# Designing a nanobody against a UPF0473 protein

The target is the UPF0473 protein SAMN02745973_00066 from Eubacteriaceae, or possibly one domain of it.

Target sequence: MQNKENEDIIYLMDENGNEEGFEIIATLTVRNKDYVILFPLEGEDDAAYIFRIDRDDNEEDVLIPVEDDNEFKDVQKEYERLLQNEEE

The site spans strands, acidic loops and a helical face. The binder is a nanobody that reaches it through its variable loops, CDR1, CDR2 and CDR3.

Starting binder sequence: QVQLAETGGGLVQPGGARTLSCAASESNVYFNYMGWYRQAPGKPRELVAEISSGGSTEYGDSLKGRFTISRDNAANTVNLQMNNLAPEDTALYYCNALEMNGNRFKNYWGQGTQVTVSS

Co-folded model of the target and the binder:
């Protein structure tokens, strides 16, 4: 019974309509809001992307880009904290 | 492509002081944050200090009061003044810069400069 392997991969459309694949590298909660951090599957860009997980009017999850600098930094700091506190 | 170069490492006596400097290879890239992390042998990397482009600072919990970070936004440089150094401060110090664009972020890291505190 198991277990899922590599099911944490999603595809998103950029603003030009090109599809890109991402790995979900973290899901975390900050100030009662849920977030996901995505890392691209390929390419030379080693950037990460932060999305807040919201619910639309149909109670379906939607990913909202986090563009407010303070919200962004709070989420990034929590991510760094979790990496440092990883159990032995 | 952006590269970060650290200078200022070396041997220092306990109680001594050092200034670390870091410069980005490109002055026309906007970094939302620049800062310093350090890693001692056998320990995880930890934040030493970070400073936003607006001048807001944050320091690691164990470093409060002894270290001061500053930056020059036009030159894309960041400096760390370290005072009253102790053997526990011995580590490889890494420069870090954080570029944020929309919901995208990218960390840049230098190769590190060694600071060794010994009597």
């Amino acid at each position: 019974m198991q277990n899922k392997e590599n099911e944490d991969i999603i595809y998103l459309m950029d603003e030009n309509g090109n599809e890109e694949g991402f790995e979900i590298i973290a899901t975390l909660t900050v100030r009662n809001k849920d977030y996901v951090i995505l890392f691209p599957l390929e390419g030379e860009d080693d950037a990460a992307y932060i999305f807040r997980i919201d619910r639309d009017d149909n109670e379906e999850d939607v990913l909202i880009p986090v563009e407010d600098d303070n919200e962004f930094k709070d989420v990034q700091k929590e991510y760094e904290r979790l990496l440092q506190n990883e159990e032995e | 492509q952006v590269q970060l170069a650290e200078t200022g490492g070396g041997l220092v006596q306990p109680g001594g002081a050092r200034t670390l400097s870091c410069a980005a290879s490109e002055s026309n890239v906007y970094f939302n944050y620049m800062g310093w992390y350090r890693q001692a042998p056998g320990k995880p990397r930890e934040l030493v200090a970070e400073i936003s482009s607006g001048g807001s600072t944050e320091y690691g919990d164990s470093l409060k009061g002894r270290f001061t970070i500053s930056r020059d936004n036009a030159a894309n440089t960041v400096n760390l003044q370290m005072n009253n150094l102790a053997p526990e401060d011995t580590a490889l110090y890494y420069c870090n810069a954080l570029e944020m664009n929309g919901n995208r972020f990218k960390n840049y890291w230098g190769q590190g400069t060694q600071v060794t505190v010994s009597s």

Numbering is sequential along each chain, with no antibody scheme. All structures and outcomes here are computed predictions, unverified by experiment. Each step makes substitutions in the working design, the best binder so far, and is compared with it.

## Step 1: Leu98Gln

Q: How does Leu98Gln alter the interaction with the target?

A: The predicted interaction is essentially unaltered. In CDR3, leucine only grazes target Gln76, while glutamine hydrogen-bonds to it. That bond may merely replace one with water. Leu98 stays.

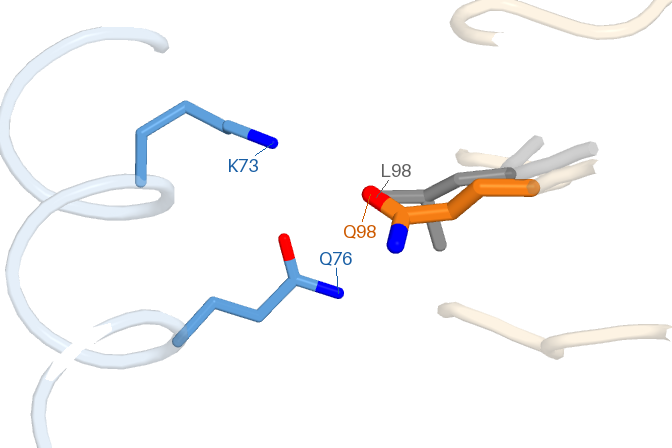
Leu98Gln near target Lys73 and Gln76, with the old side chain gray, the new one orange and target residues blue. In every panel, a dashed line is a polar contact in that particular model; only those that persist from model to model count as bonds in the text.

## Step 2: Glu58Ala

Q: How would you describe the impact of Glu58Ala on binding?

A: Negligible, the model predicts. CDR2 loses a salt bridge to target Lys77, while binder Leu98 and Phe105 gain packing against the helical face. The bridge seems dispensable, or its loss is offset. Glu58 stays.

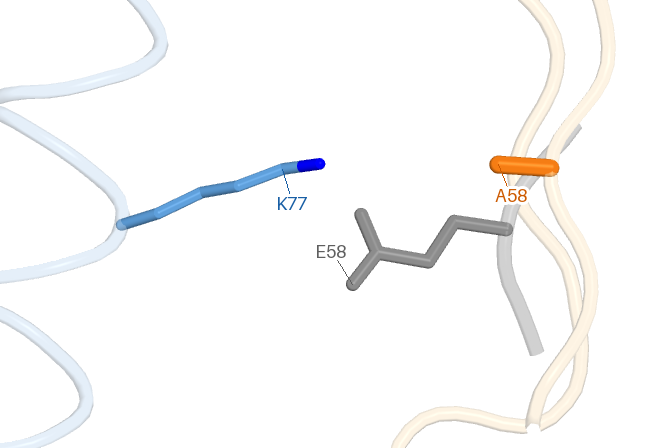
Glu58Ala beside target Lys77.

## Step 3: Tyr33Phe

Q: Does Tyr33Phe hurt binding?

A: No, predicted binding is essentially unchanged. Either ring at this CDR1 position rests against target Lys73, suggesting that the hydroxyl adds little here. Tyr33 stays.

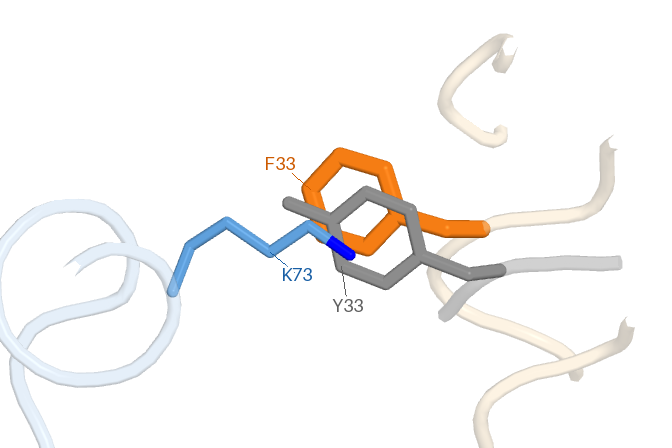
Tyr33Phe beside target Lys73.

## Step 4: Met100Phe

Q: Should I prioritize Met100Phe when choosing binders to make?

A: No, predicted binding falls. Methionine in CDR3 lies against target Phe72, but the phenylalanine variant cannot be placed reliably, so its contacts are unknown. A rigid ring may fit less well than a flexible chain. Met100 stays.

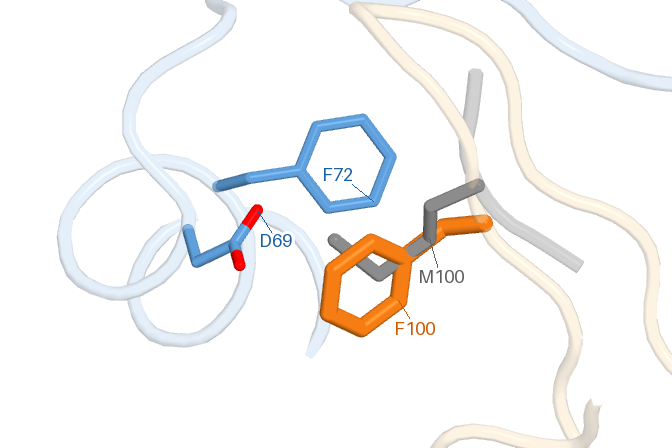
Met100Phe near target Asp69 and Phe72.

## Step 5: Leu98Phe

Q: If we make Leu98Phe, do we lose affinity?

A: No, modelled affinity holds about level. Where leucine brushes target Gln76, the ring presses against both Gln76 and Phe72. Extra packing here apparently buys little, and Leu98 stays.

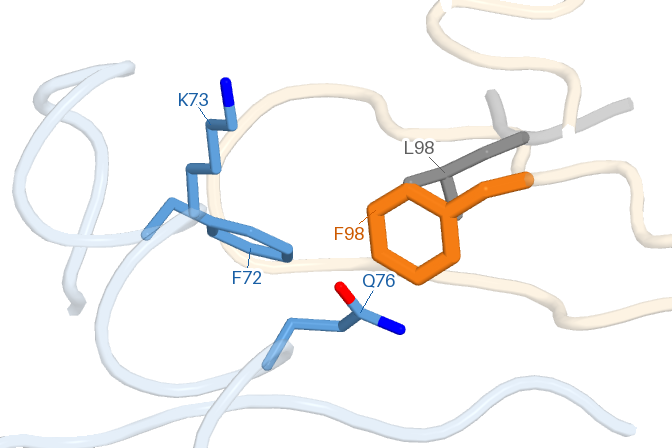
Leu98Phe near target Phe72, Lys73 and Gln76.

## Step 6: Met100Arg

Q: Should the Met100Arg variant bind worse than the working design?

A: No, it is predicted to bind better. Arginine keeps methionine's contact with target Phe72, adding a salt bridge to Asp69 and a hydrogen bond to the Glu67 backbone. Its flexible stem and positive tip seem to suit an aromatic patch with an acidic rim. Elsewhere, binder Phe105 reaches target Tyr79, and binder Asn107 hydrogen-bonds to target Glu80. Arg100 joins the working design.

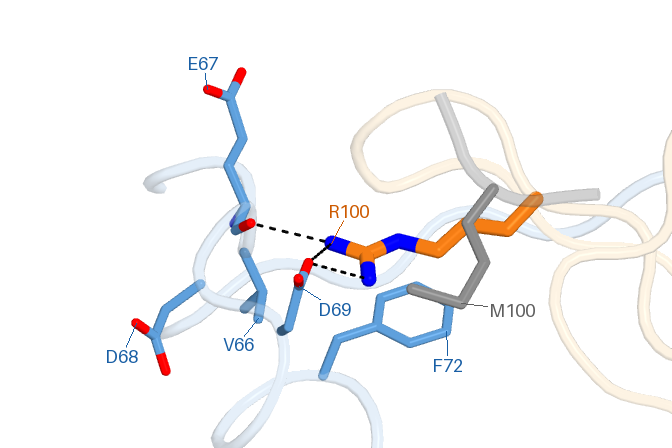
Met100Arg near target Val66, Glu67, Asp69 and Phe72.

## Step 7: Glu50Asp, Ser56Arg and Asn101Gln

Q: How do Glu50Asp, Ser56Arg and Asn101Gln together alter the interaction?

A: The predicted interaction is diminished. In CDR2, Glu50 forms a salt bridge with target Lys73, whereas the shorter Asp50 only skims Lys77. Positions 56 (CDR2) and 101 (CDR3) make no lasting contact before or after. The lost bridge may matter, but no substitution is isolated. None is kept.

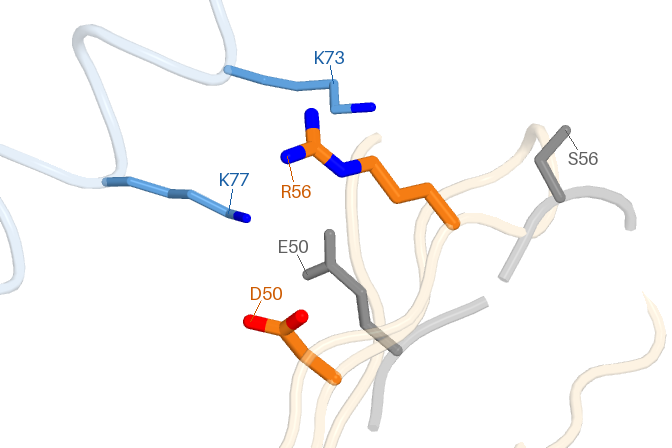
Glu50Asp and Ser56Arg with target Lys73 and Lys77.

## Step 8: Glu50Asp, Ser56Arg and Leu98Asn

Q: What is the combined impact of Glu50Asp, Ser56Arg and Leu98Asn on binding?

A: Positive, according to the model. Asp50 now bridges target Lys73 and Lys77, where glutamate reaches only Lys73. Arg56 sits near the like-charged target Arg31, and Asn98 only grazes target Gln76. In CDR1, Tyr30 gains a hydrogen bond and packing with target Asp69, and Tyr33 reaches target Gln76. Binder Glu58 and Asn103 give up some contacts.

The same CDR2 substitutions appear in step 7, so their setting seems to matter, and none of the three can take sole credit. All join the working design.

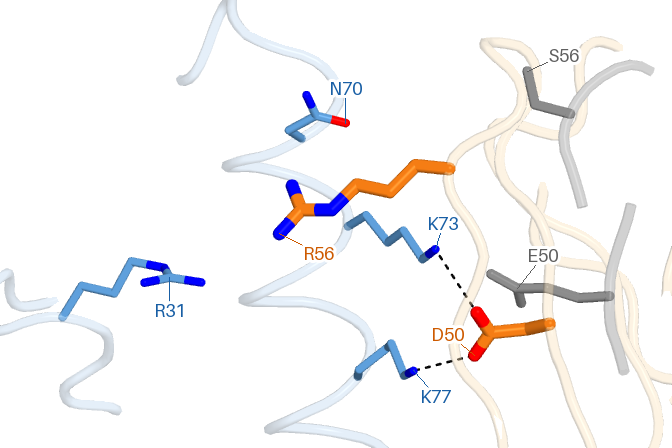
Glu50Asp and Ser56Arg with target Arg31, Asn70, Lys73 and Lys77.

## Step 9: Gly102Val

Q: Does Gly102Val hurt binding?

A: Yes, it is predicted to. Both residues make only marginal contact with target Phe72, but neighbouring binder Asn103 loses a hydrogen bond to the target's Val66 backbone. Branched valine may restrict a CDR3 shape that glycine allows. Gly102 stays.

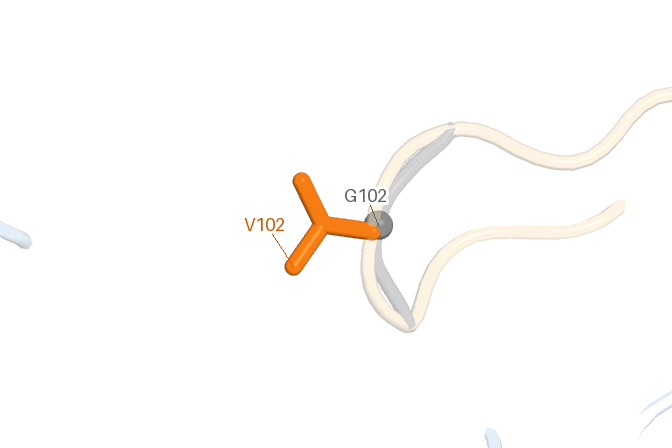
Gly102Val, with no target residue close enough to be drawn.

## Step 10: Gly54Asp

Q: Should I prioritize Gly54Asp?

A: Yes, predicted binding rises. Glycine has no lasting target contact, and aspartate only brushes target Asn70. Nearby binder Ser52, however, gains a hydrogen bond to target Lys73, so the benefit may come indirectly from settling CDR2. Asp54 joins the working design.

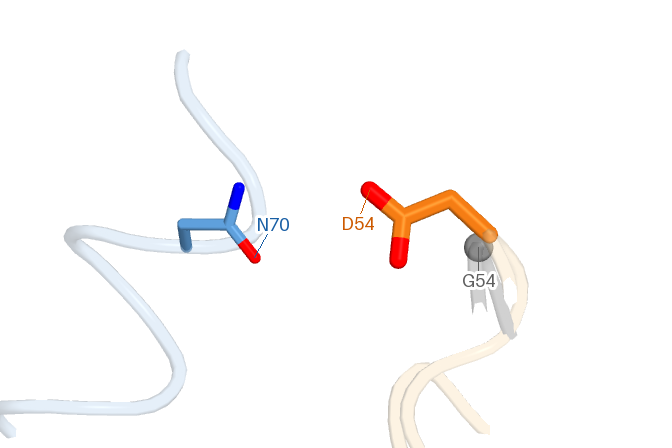
Gly54Asp beside target Asn70.

## Step 11: Asn103Pro

Q: If we make Asn103Pro, do we lose affinity?

A: No, expected affinity is about the same. Proline preserves this CDR3 position's backbone hydrogen bond with target Ile50 and its contact with Phe51, trading Pro65 for Tyr49. The backbone pairing probably matters more than the side chain. Asn103 stays.

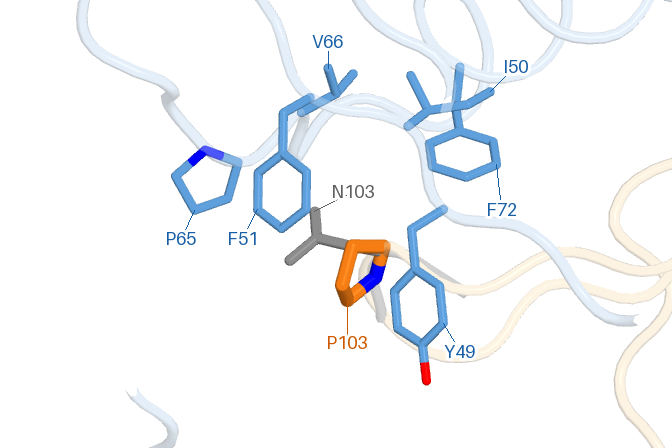
Asn103Pro near target Tyr49, Ile50, Phe51 and Pro65.

## Step 12: Tyr33Asp

Q: Should the Tyr33Asp variant bind worse than the working design?

A: Yes, it is predicted to bind far worse. Tyrosine now lies across target Lys73, Gln76 and Lys77, while aspartate offers only a salt bridge to Lys73. Binder Tyr30 also loses target Asp69, and binder Asn32 loses its hydrogen bond to target Gln76. Gains at binder Asn98 and Asn103 do not compensate. Since phenylalanine is tolerated in step 3, the ring likely supports CDR1 in a way charge cannot. Tyr33 stays.

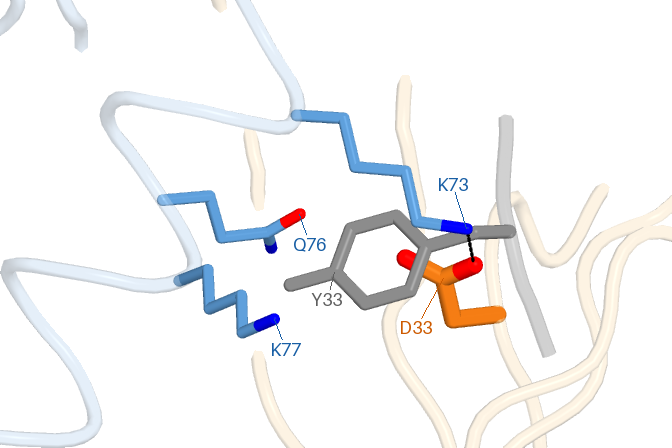
Tyr33Asp near target Lys73, Gln76 and Lys77.

## Step 13: Arg104Ile

Q: How does Arg104Ile alter the interaction?

A: The predicted interaction is greatly diminished. This CDR3 arginine forms a salt bridge with target Asp45 and lies along Ala47 and Tyr49. Isoleucine keeps only Tyr49, which binder Phe105 no longer contacts. The acidic loop appears to need arginine's reach and charge. Arg104 stays.

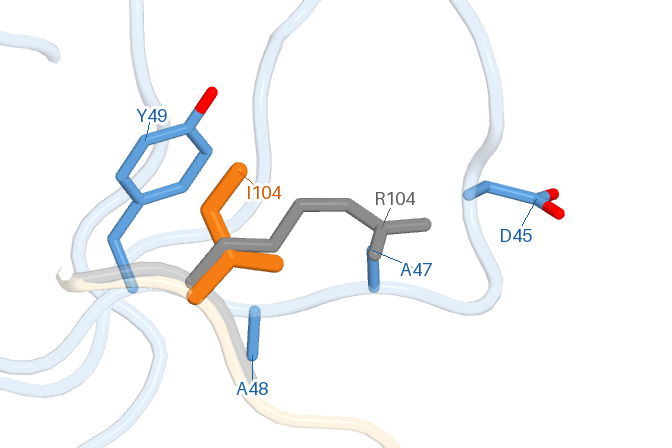
Arg104Ile near target Asp45, Ala47, Ala48 and Tyr49.

## Step 14: Asp50Glu, Asn98Leu and Arg100Met

Q: How would you describe the joint impact of Asp50Glu, Asn98Leu and Arg100Met?

A: Strongly negative, the model predicts. All three restore starting residues. Glu50 keeps target Lys73 but loses Lys77. Met100 keeps target Phe72 but loses the salt bridge to Asp69 and a hydrogen bond to the Val66 backbone. Leu98 and Asn103 gain contacts, while binder Tyr30 and Asn32 lose theirs. Step 6 suggests that removing Arg100 contributes, though the shares cannot be separated. None is kept.

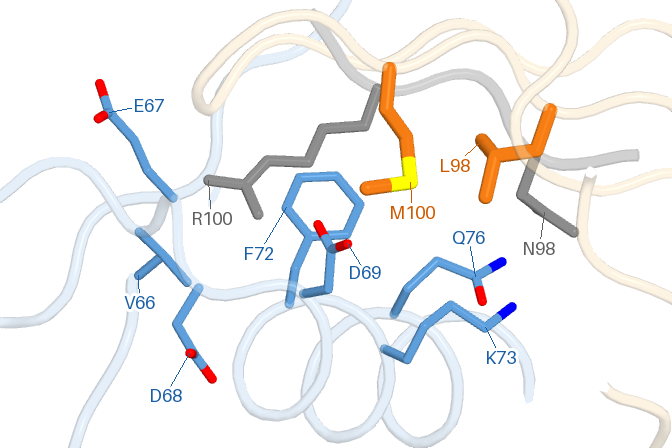
Arg100Met and Asn98Leu near target Val66, Asp69, Phe72, Lys73 and Gln76.

## Step 15: Tyr33Gln, Arg56Lys and Asn103Val

Q: Do Tyr33Gln, Arg56Lys and Asn103Val together hurt binding?

A: Yes, predicted binding drops sharply. Gln33 touches target Lys73 but loses Gln76 and Lys77. Lys56 trades arginine's packing against target Asn70 for a glancing contact with Lys73, and binder Asp50 loses its bridge to Lys73. Val103 retains the backbone bond with target Ile50 and adds Tyr49. Step 12 makes the missing ring a plausible but unproven cause. None is kept.

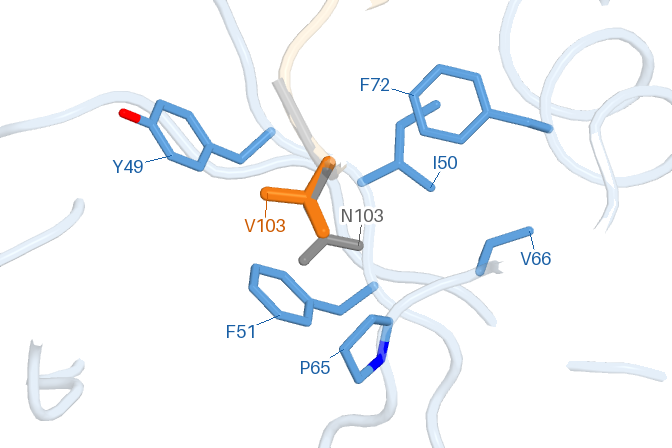
Asn103Val near target Tyr49, Ile50, Phe51 and Pro65.

## Step 16: Lys106Arg

Q: Should I prioritize Lys106Arg?

A: There is no particular reason to, as predicted binding is about unchanged. Both CDR3 side chains bridge target Asp46 and contact Ala47. Arginine also reaches target Asp45, perhaps redundantly, since binder Arg104 already pairs with it. Lys106 stays.

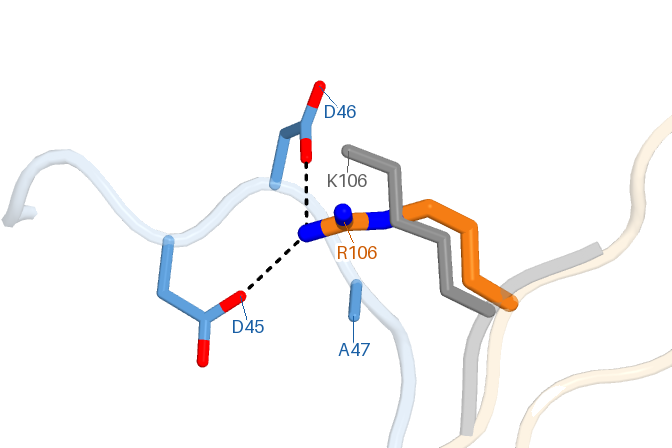
Lys106Arg near target Asp45, Asp46 and Ala47.

## Step 17: Arg56Lys

Q: If we make Arg56Lys alone, do we lose affinity?

A: No, computed affinity is roughly kept. Arginine's packing against target Asn70 gives way to light contact with Asn70 and Lys73. This suggests that the drop in step 15 owes more to the other substitutions or their combination. Arg56 stays.

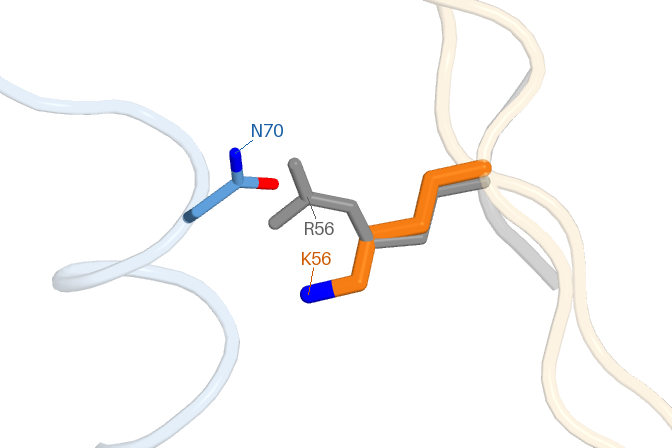
Arg56Lys beside target Asn70.

## Step 18: Tyr30His

Q: Should the Tyr30His variant bind worse than the working design?

A: Yes, it is predicted to bind worse. This CDR1 tyrosine leans against target Asp69 and hydrogen-bonds to it, whereas histidine scarcely makes contact, probably because it is shorter. Tyr30 stays.

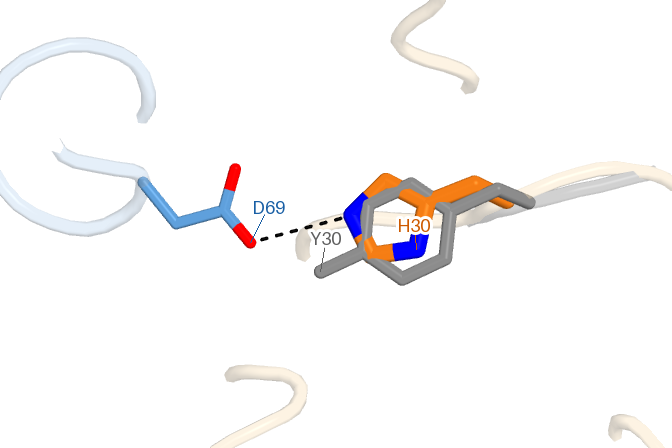
Tyr30His beside target Asp69.

## What this target wants from a binder

The best design overall is the one from step 10, carrying Glu50Asp, Gly54Asp, Ser56Arg, Leu98Asn and Met100Arg. It is predicted to bind far better than the start, and its interface is modelled with confidence.

Final binder sequence: QVQLAETGGGLVQPGGARTLSCAASESNVYFNYMGWYRQAPGKPRELVADISSDGRTEYGDSLKGRFTISRDNAANTVNLQMNNLAPEDTALYYCNANERNGNRFKNYWGQGTQVTVSS

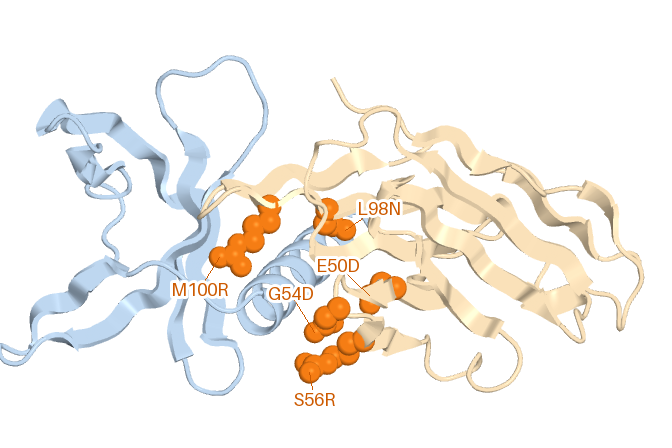
The whole final complex, with the target pale blue, the binder pale orange and side chains that differ from the start as orange spheres.

In CDR3, the predictions favor long, positive side chains facing the target's acids: Arg100 at Asp69, Arg104 at Asp45, and lysine or arginine at position 106 for Asp46. The backbones of binder residues 103 and 105 pair with target Ile50 and Ala48. Binder Phe105, never varied, nestles among target residues including Ile37, Ile50, Phe72 and Tyr79.

On the helical face, they favor an aromatic ring at binder position 33 and Tyr30 against target Asp69. In CDR2, they favor Asp54 and, alongside Arg56 and CDR3's Asn98, Asp50 between target Lys73 and Lys77. Binder positions 56, 58, 98 and 103 tolerate the single substitutions tried.

The predictions argue against replacing the ring at 33 with a small polar group, histidine at 30, phenylalanine at 100, valine at 102 and isoleucine at 104. An added contact does not by itself mean better predicted binding, so judge each substitution also by what its neighbours gain or lose.